# Designing a minibinder for ribosomal protein uS17

The target, bacterial small ribosomal subunit protein uS17: MEERLDTQNRSNQNAVKQSKPKEKIGKVVSTKMAKTAVVMVSRHKAHPRYKKIVVVRKKFYAHDEEGLAKEGDTVRIQECRPLSRLKRWKVVEVLKS

The starting binder, 78 residues long: GPGNESEAELARNQERYMRLYDLFYELEDRGELTMRRLRRIFRRLQDIYRRTDSAELRGMTEVLMDNVRDAMAELAAQ

The target site spans strands carrying V38, M40, H47 and V54 through Y61, plus loops that include R85 through R88. It mixes positive charges with hydrophobic patches. All structures and binding outcomes here are computed predictions, not measurements.

## The binder's helices

Problem 1. The starting binder has no reliable docking position, so its contacts are unknown. Which ranks higher, the start or a variant with D29E in helix 1?

Solution. Their predicted binding is about equal, so the start remains the running best. E29 keeps the same charge and finds no lasting partner.

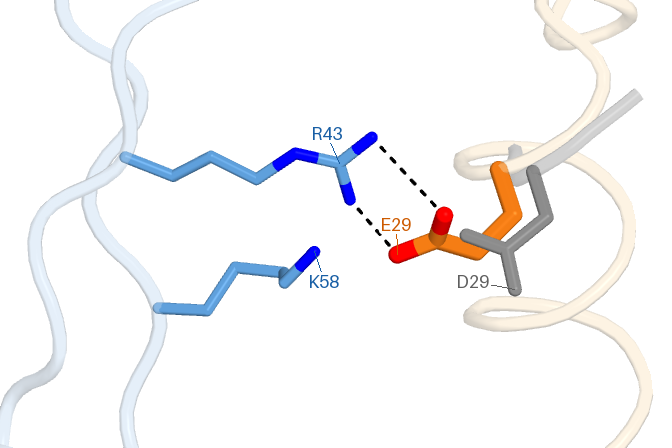
D29E with target R43 and K58; old side chains are gray, new ones orange and target residues blue. These views use one predicted model apiece and draw its polar contacts as dashes; the discussion ignores those that don't recur across predictions.

Problem 2. Imagine M18S in helix 1 with D70F in helix 3. How would affinity compare?

Solution. Predicted affinity is far higher, and this becomes the running best. S18 grazes target R88, while F70 rests against target M40, R57, K58 and K59. The ring plausibly suits methionine and the hydrocarbon stems of the basic residues, though either edit could contribute.

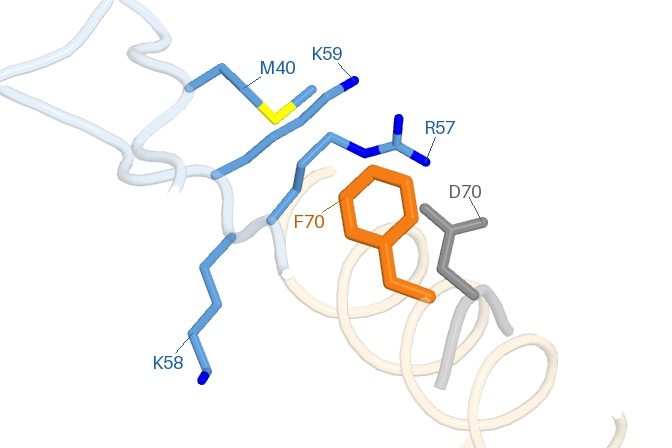
D70F with target M40, R57, K58 and K59.

## Helix 1 and the target's basic loop

Problem 3. Binder S18 brushes target R88, and Y21 leans on it. Do S18E and Y21D weaken the interaction?

Solution. Yes, the modelled interaction weakens. E18 and D21 form salt bridges with target R85 and R88 respectively, but packing on target M33, K58 and K87 is lost elsewhere. The charge pairs apparently cannot repay the lost packing.

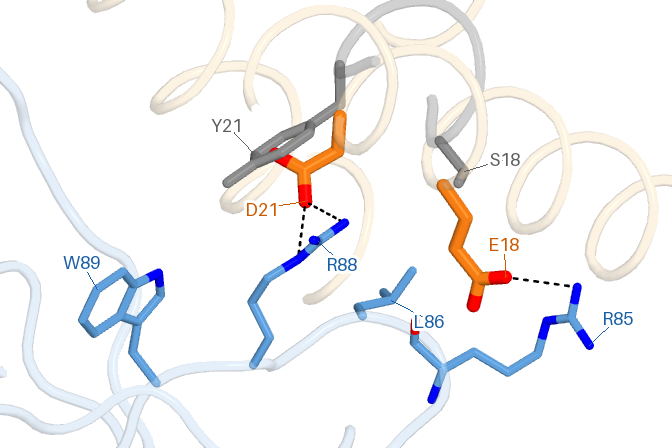
S18E and Y21D with target R85, L86, R88 and W89.

Problem 4. Binder Q14 and Y17 touch target L86, and terminal Q78 makes a backbone hydrogen bond to target R49. Which way do Q14I, Y17L and Q78R push binding?

Solution. Sharply downward, by prediction. I14 and L17 still meet target L86, and R78 skims target H47 and Y50. Despite a new salt bridge to target R85, packing on its K87 and R88 is lost, suggesting a poorer fit along the loop.

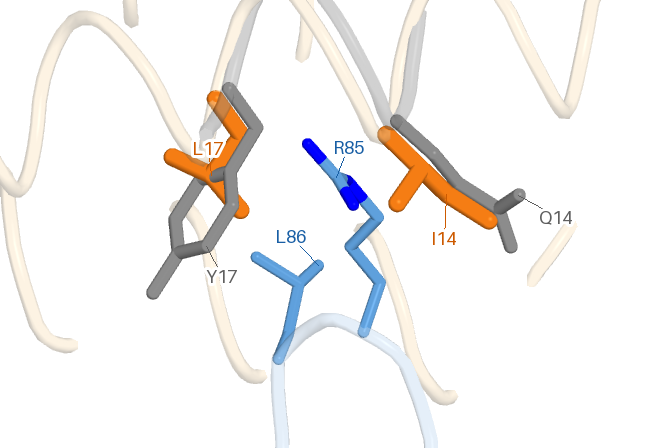
Q14I and Y17L with target R85 and L86.

## Across the strands and loop

Problem 5. Binder Q14 touches target L86, F70 covers the target's M40 patch, and A77 grazes target Y50. Do Q14I, F70H and A77G hold the target more firmly?

Solution. No, the predicted hold is far weaker, with no reliable docking. Histidine's polarity or glycine's tendency to loosen helices may contribute.

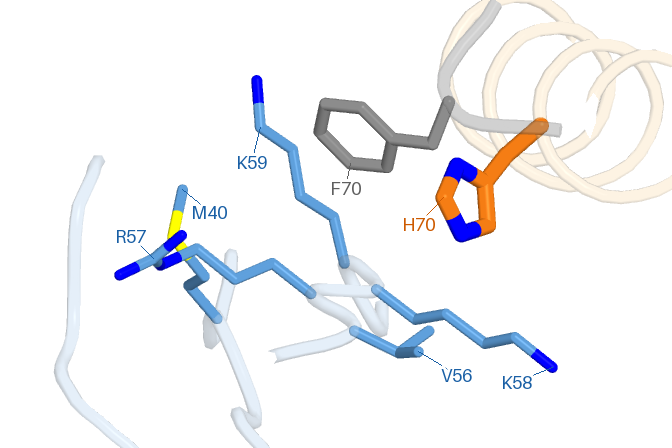
F70H with target M40 and V56 through K59.

Problem 6. Binder A55 touches target M33, E56 pairs with target K87, and V63 sits against target V38 and K59 through Y61. Do A55M, E56W and V63M make the binder stick better?

Solution. No, computed binding is much worse, and no clear arrangement emerges. Three larger side chains may crowd the interface while removing a salt bridge.

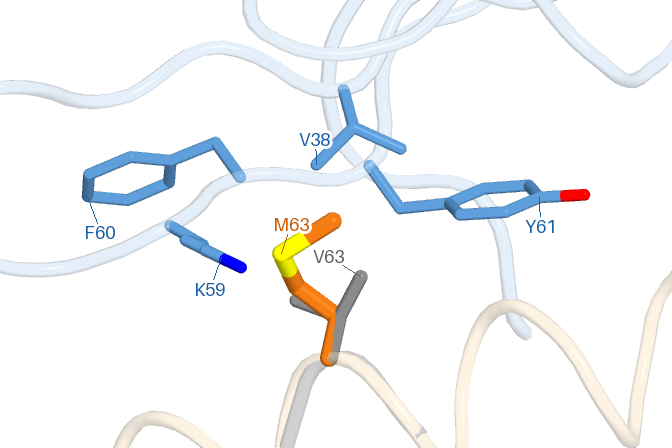
V63M laid onto the earlier pose, with target V38, K59, F60 and Y61.

Problem 7. Binder Y21 meets target R88, E56 meets target K87, and M60 lies against target Y61, L86 and K87. Which binds more strongly, the running best or a variant with Y21W, E56L and M60W?

Solution. The running best, by a wide predicted margin. The variant cannot be placed reliably, perhaps because the tryptophans are too bulky and leucine cannot pair with a charge.

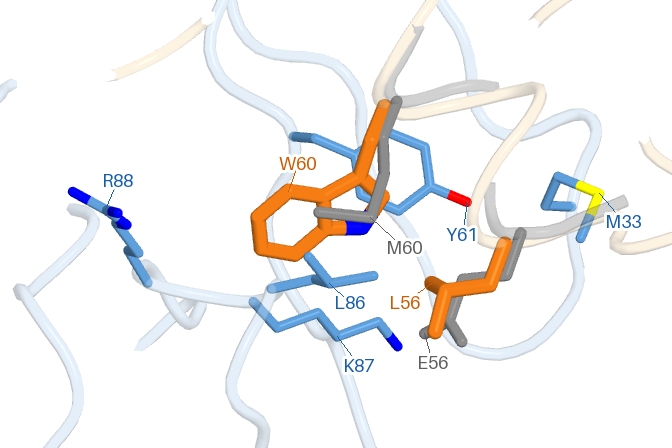
M60W and E56L laid onto the earlier pose, with target Y61, L86 and K87.

Problem 8. Suppose the only edit is Y21F, on the ring beside target R88. What happens to affinity?

Solution. Predicted affinity falls steeply, and docking becomes uncertain. Only a hydroxyl is removed, so it seems important, although the packing contact alone does not explain why.

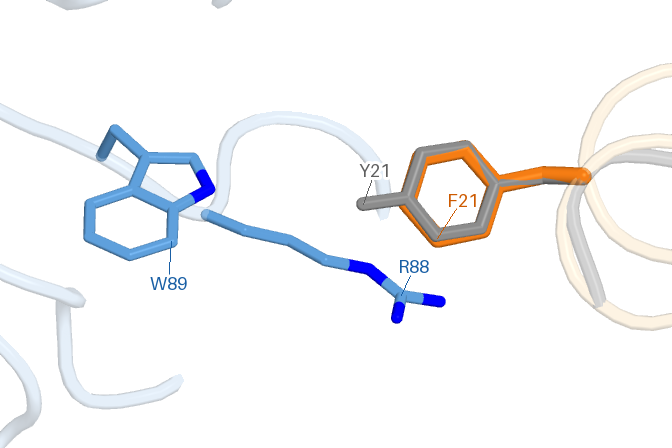
Y21F laid onto the earlier pose, with target R88 and W89.

Problem 9. Binder G59 just reaches target Y61, and F70 covers the target's M40 patch. Do G59D and F70D weaken the interaction?

Solution. Yes, severely in the model, leaving no dependable placement. Even on a positively charged target, these positions probably favor packing over negative charge.

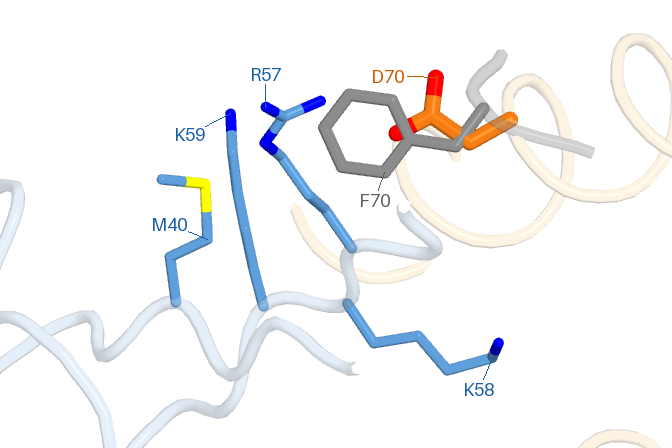
F70D with target M40, R57, K58 and K59.

Problem 10. Binder L57 grazes target L86, M60 contacts target Y61, L86 and K87, and N67 hydrogen-bonds to the backbone of target K59. Where do L57R, M60F and N67Y send binding?

Solution. Predicted binding drops a long way, with no convincing complex. Tyrosine probably cannot reproduce asparagine's backbone bond, and arginine may be repelled by the basic loop.

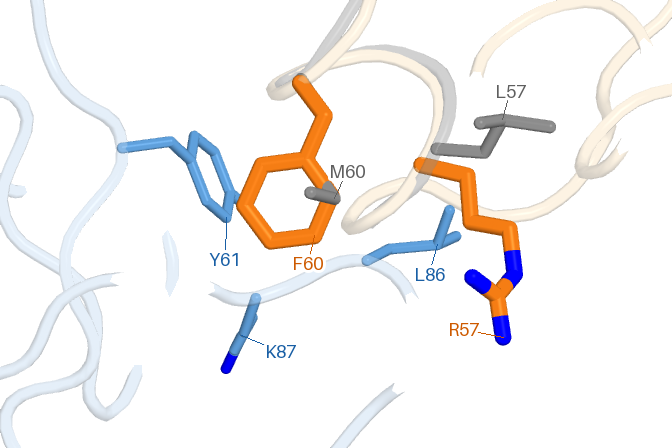
M60F and L57R laid onto the earlier pose, with target Y61, L86 and K87.

## The binder's tail and both contact helices

Problem 11. Binder Q78 has a backbone hydrogen bond to target R49. Does Q78F leave the target more firmly bound?

Solution. Yes, the predicted hold is firmer, and Q78F joins the running best. F78 lies against target H47 and V54, likely adding a hydrophobic anchor at the tail.

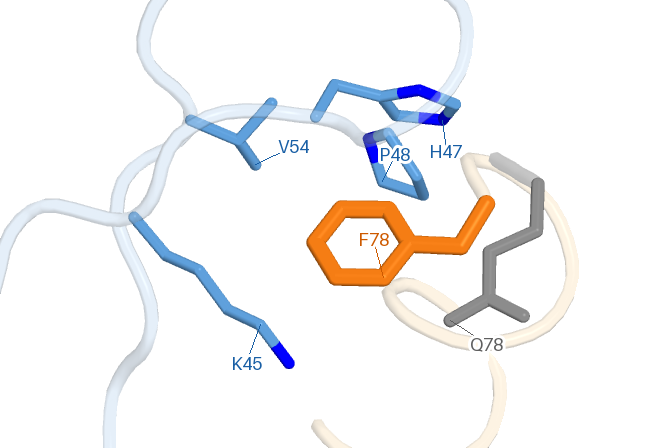
Q78F, with the old binder laid onto the new pose, beside target H47 and V54.

Problem 12. Binder D22 forms a salt bridge with target R88, and F70 covers the target's M40 patch. Do D22S and F70Y improve binding?

Solution. No, predicted binding worsens. Y70 keeps the same neighbors, but S22 only brushes target R88. The lost salt bridge is a likely cost, though the added ring hydroxyl may also matter.

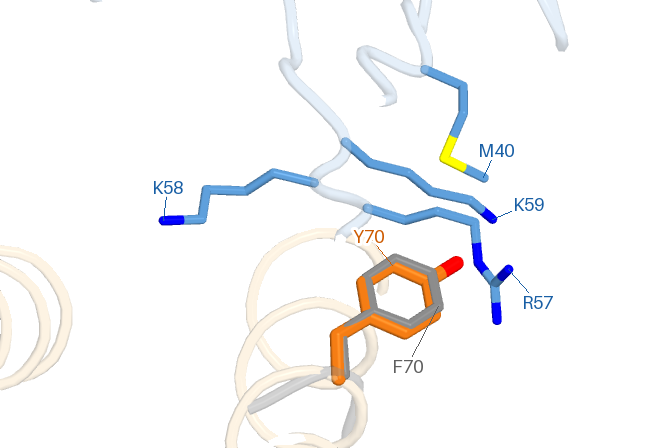
F70Y with target M40, R57, K58 and K59.

Problem 13. Binder Y21 leans on target R88, while A77 now has no steady partner. How does Y21F with A77L rank against the running best?

Solution. The running best is predicted to bind far more strongly. L77 reaches target H47 and V54, and salt bridges appear elsewhere. F21 still meets target R88, but binder S18 loses the hydrogen bond it had there. Given trial 8, Y21F is the likelier cause.

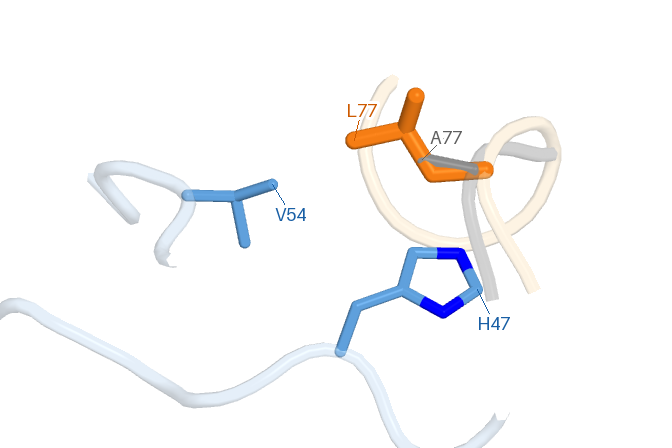
A77L with target H47 and V54.

Problem 14. Binder Y17 rests on target L86. With Y17F alone, how would affinity compare?

Solution. Expected affinity is much lower. F17 keeps that contact and binder E74 gains a salt bridge to target K45, but binder Q14 and A55 lose their packing on target L86 and M33. The hydroxyl may help seat the binder, though no direct partner explains this.

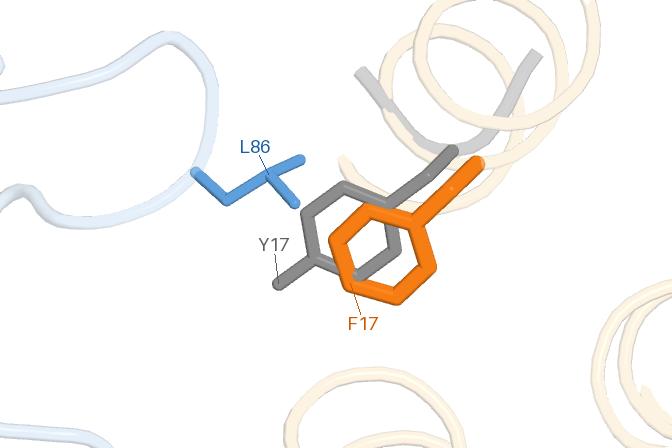
Y17F with target L86.

Problem 15. Binder D66 pairs with target K59, and F78 touches target H47 and V54. Do D66P and F78I weaken the interaction?

Solution. Yes, predicted binding weakens greatly, and docking is unresolved. Proline removes a charge and probably distorts helix 3, which obscures isoleucine's effect.

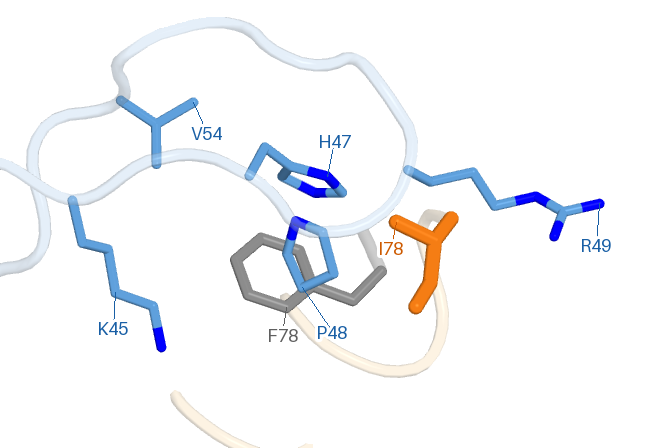
F78I with target H47, P48 and V54.

Problem 16. Binder E56 pairs with target K87, and N67 bonds to the backbone of target K59. Which way do E56Y and N67F move binding?

Solution. Far downward in the model, without a trustworthy placement. Aromatic rings presumably cannot replace these polar links.

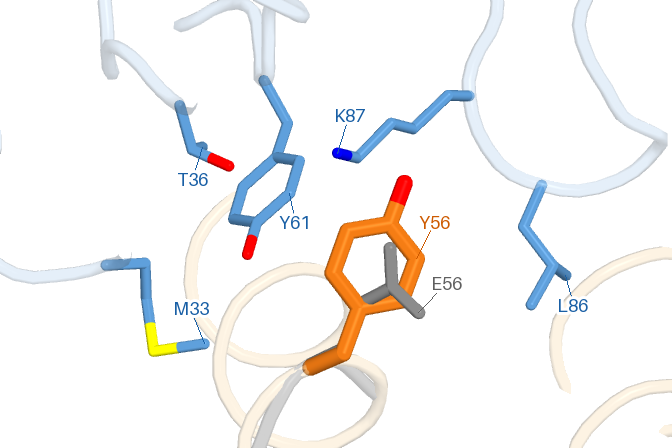
E56Y laid onto the earlier pose, with target M33, Y61 and K87.

Problem 17. Binder Q14 touches target L86, and F70 covers the target's M40 patch. Do Q14N and F70G give a firmer hold?

Solution. No, the predicted hold is much looser. N14 keeps its contact, but G70 has no steady partner, and the binder shifts, losing packing on target V54, V56 and K59. This suggests that the ring anchors helix 3.

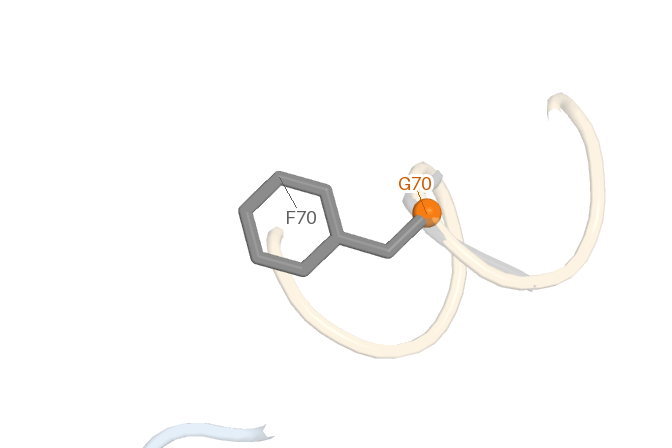
F70G, with the old binder laid onto the new pose.

Problem 18. Binder Y25 rests on target K58, E28 forms a salt bridge with it, and G59 grazes target Y61. Do Y25F, E28D and G59A make the binder stick better?

Solution. Yes, predicted binding improves, and all three edits are kept. F25 also reaches target F60, D28 retains the salt bridge, and A59 settles against target Y61. Binder F24 gains contact with target K58 and Y21 hydrogen-bonds to target W89, although A55 leaves target M33. Closer packing probably helps, but no single edit can be credited.

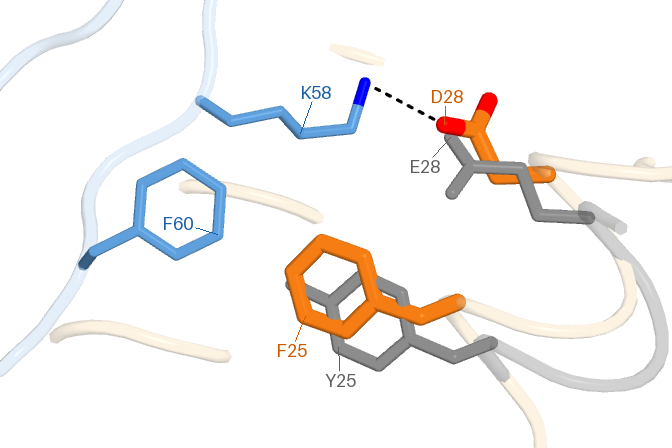
Y25F and E28D with target K58 and F60.

## The whole interface

The best design overall carries M18S, Y25F, E28D, G59A, D70F and Q78F, and is predicted to bind far better than the start.

Its sequence: GPGNESEAELARNQERYSRLYDLFFELDDRGELTMRRLRRIFRRLQDIYRRTDSAELRAMTEVLMDNVRFAMAELAAF

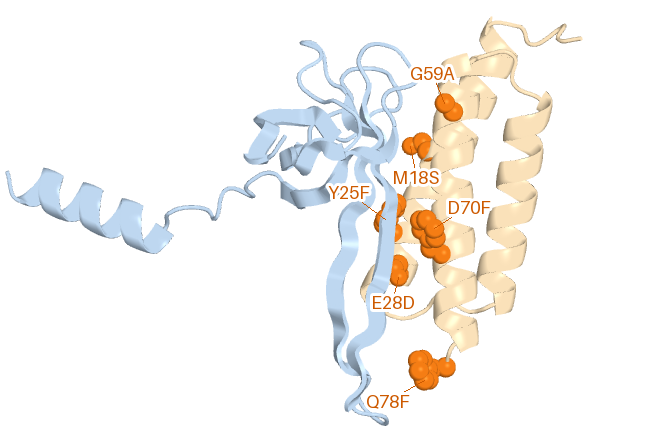
The final complex, with the target pale blue, the binder pale orange and side chains that differ from the start as orange spheres.

The predictions favor hydrophobic contacts along the target's strands: phenylalanine at binder position 70 against target M40, and another at 78 against target H47 and V54. Binder F25, A59, M60 and V63 add packing, though these positions are only edited in combination. Beside the target's basic loop, positions 17 and 21 both favor tyrosine over phenylalanine.

The favored design also keeps specific polar links. Binder D22, D28, E56 and D66 pair with target R88, K58, K87 and K59 respectively. Binder S18 hydrogen-bonds to target R88, and N67 and E74 bond to the target's backbone.

The predictions argue against removing either tyrosine's hydroxyl and, on the evidence of combined edits, against trading interface rings for acids, crowding positions 55 through 67 with bulky side chains, or putting proline or glycine into the later turns of helix 3.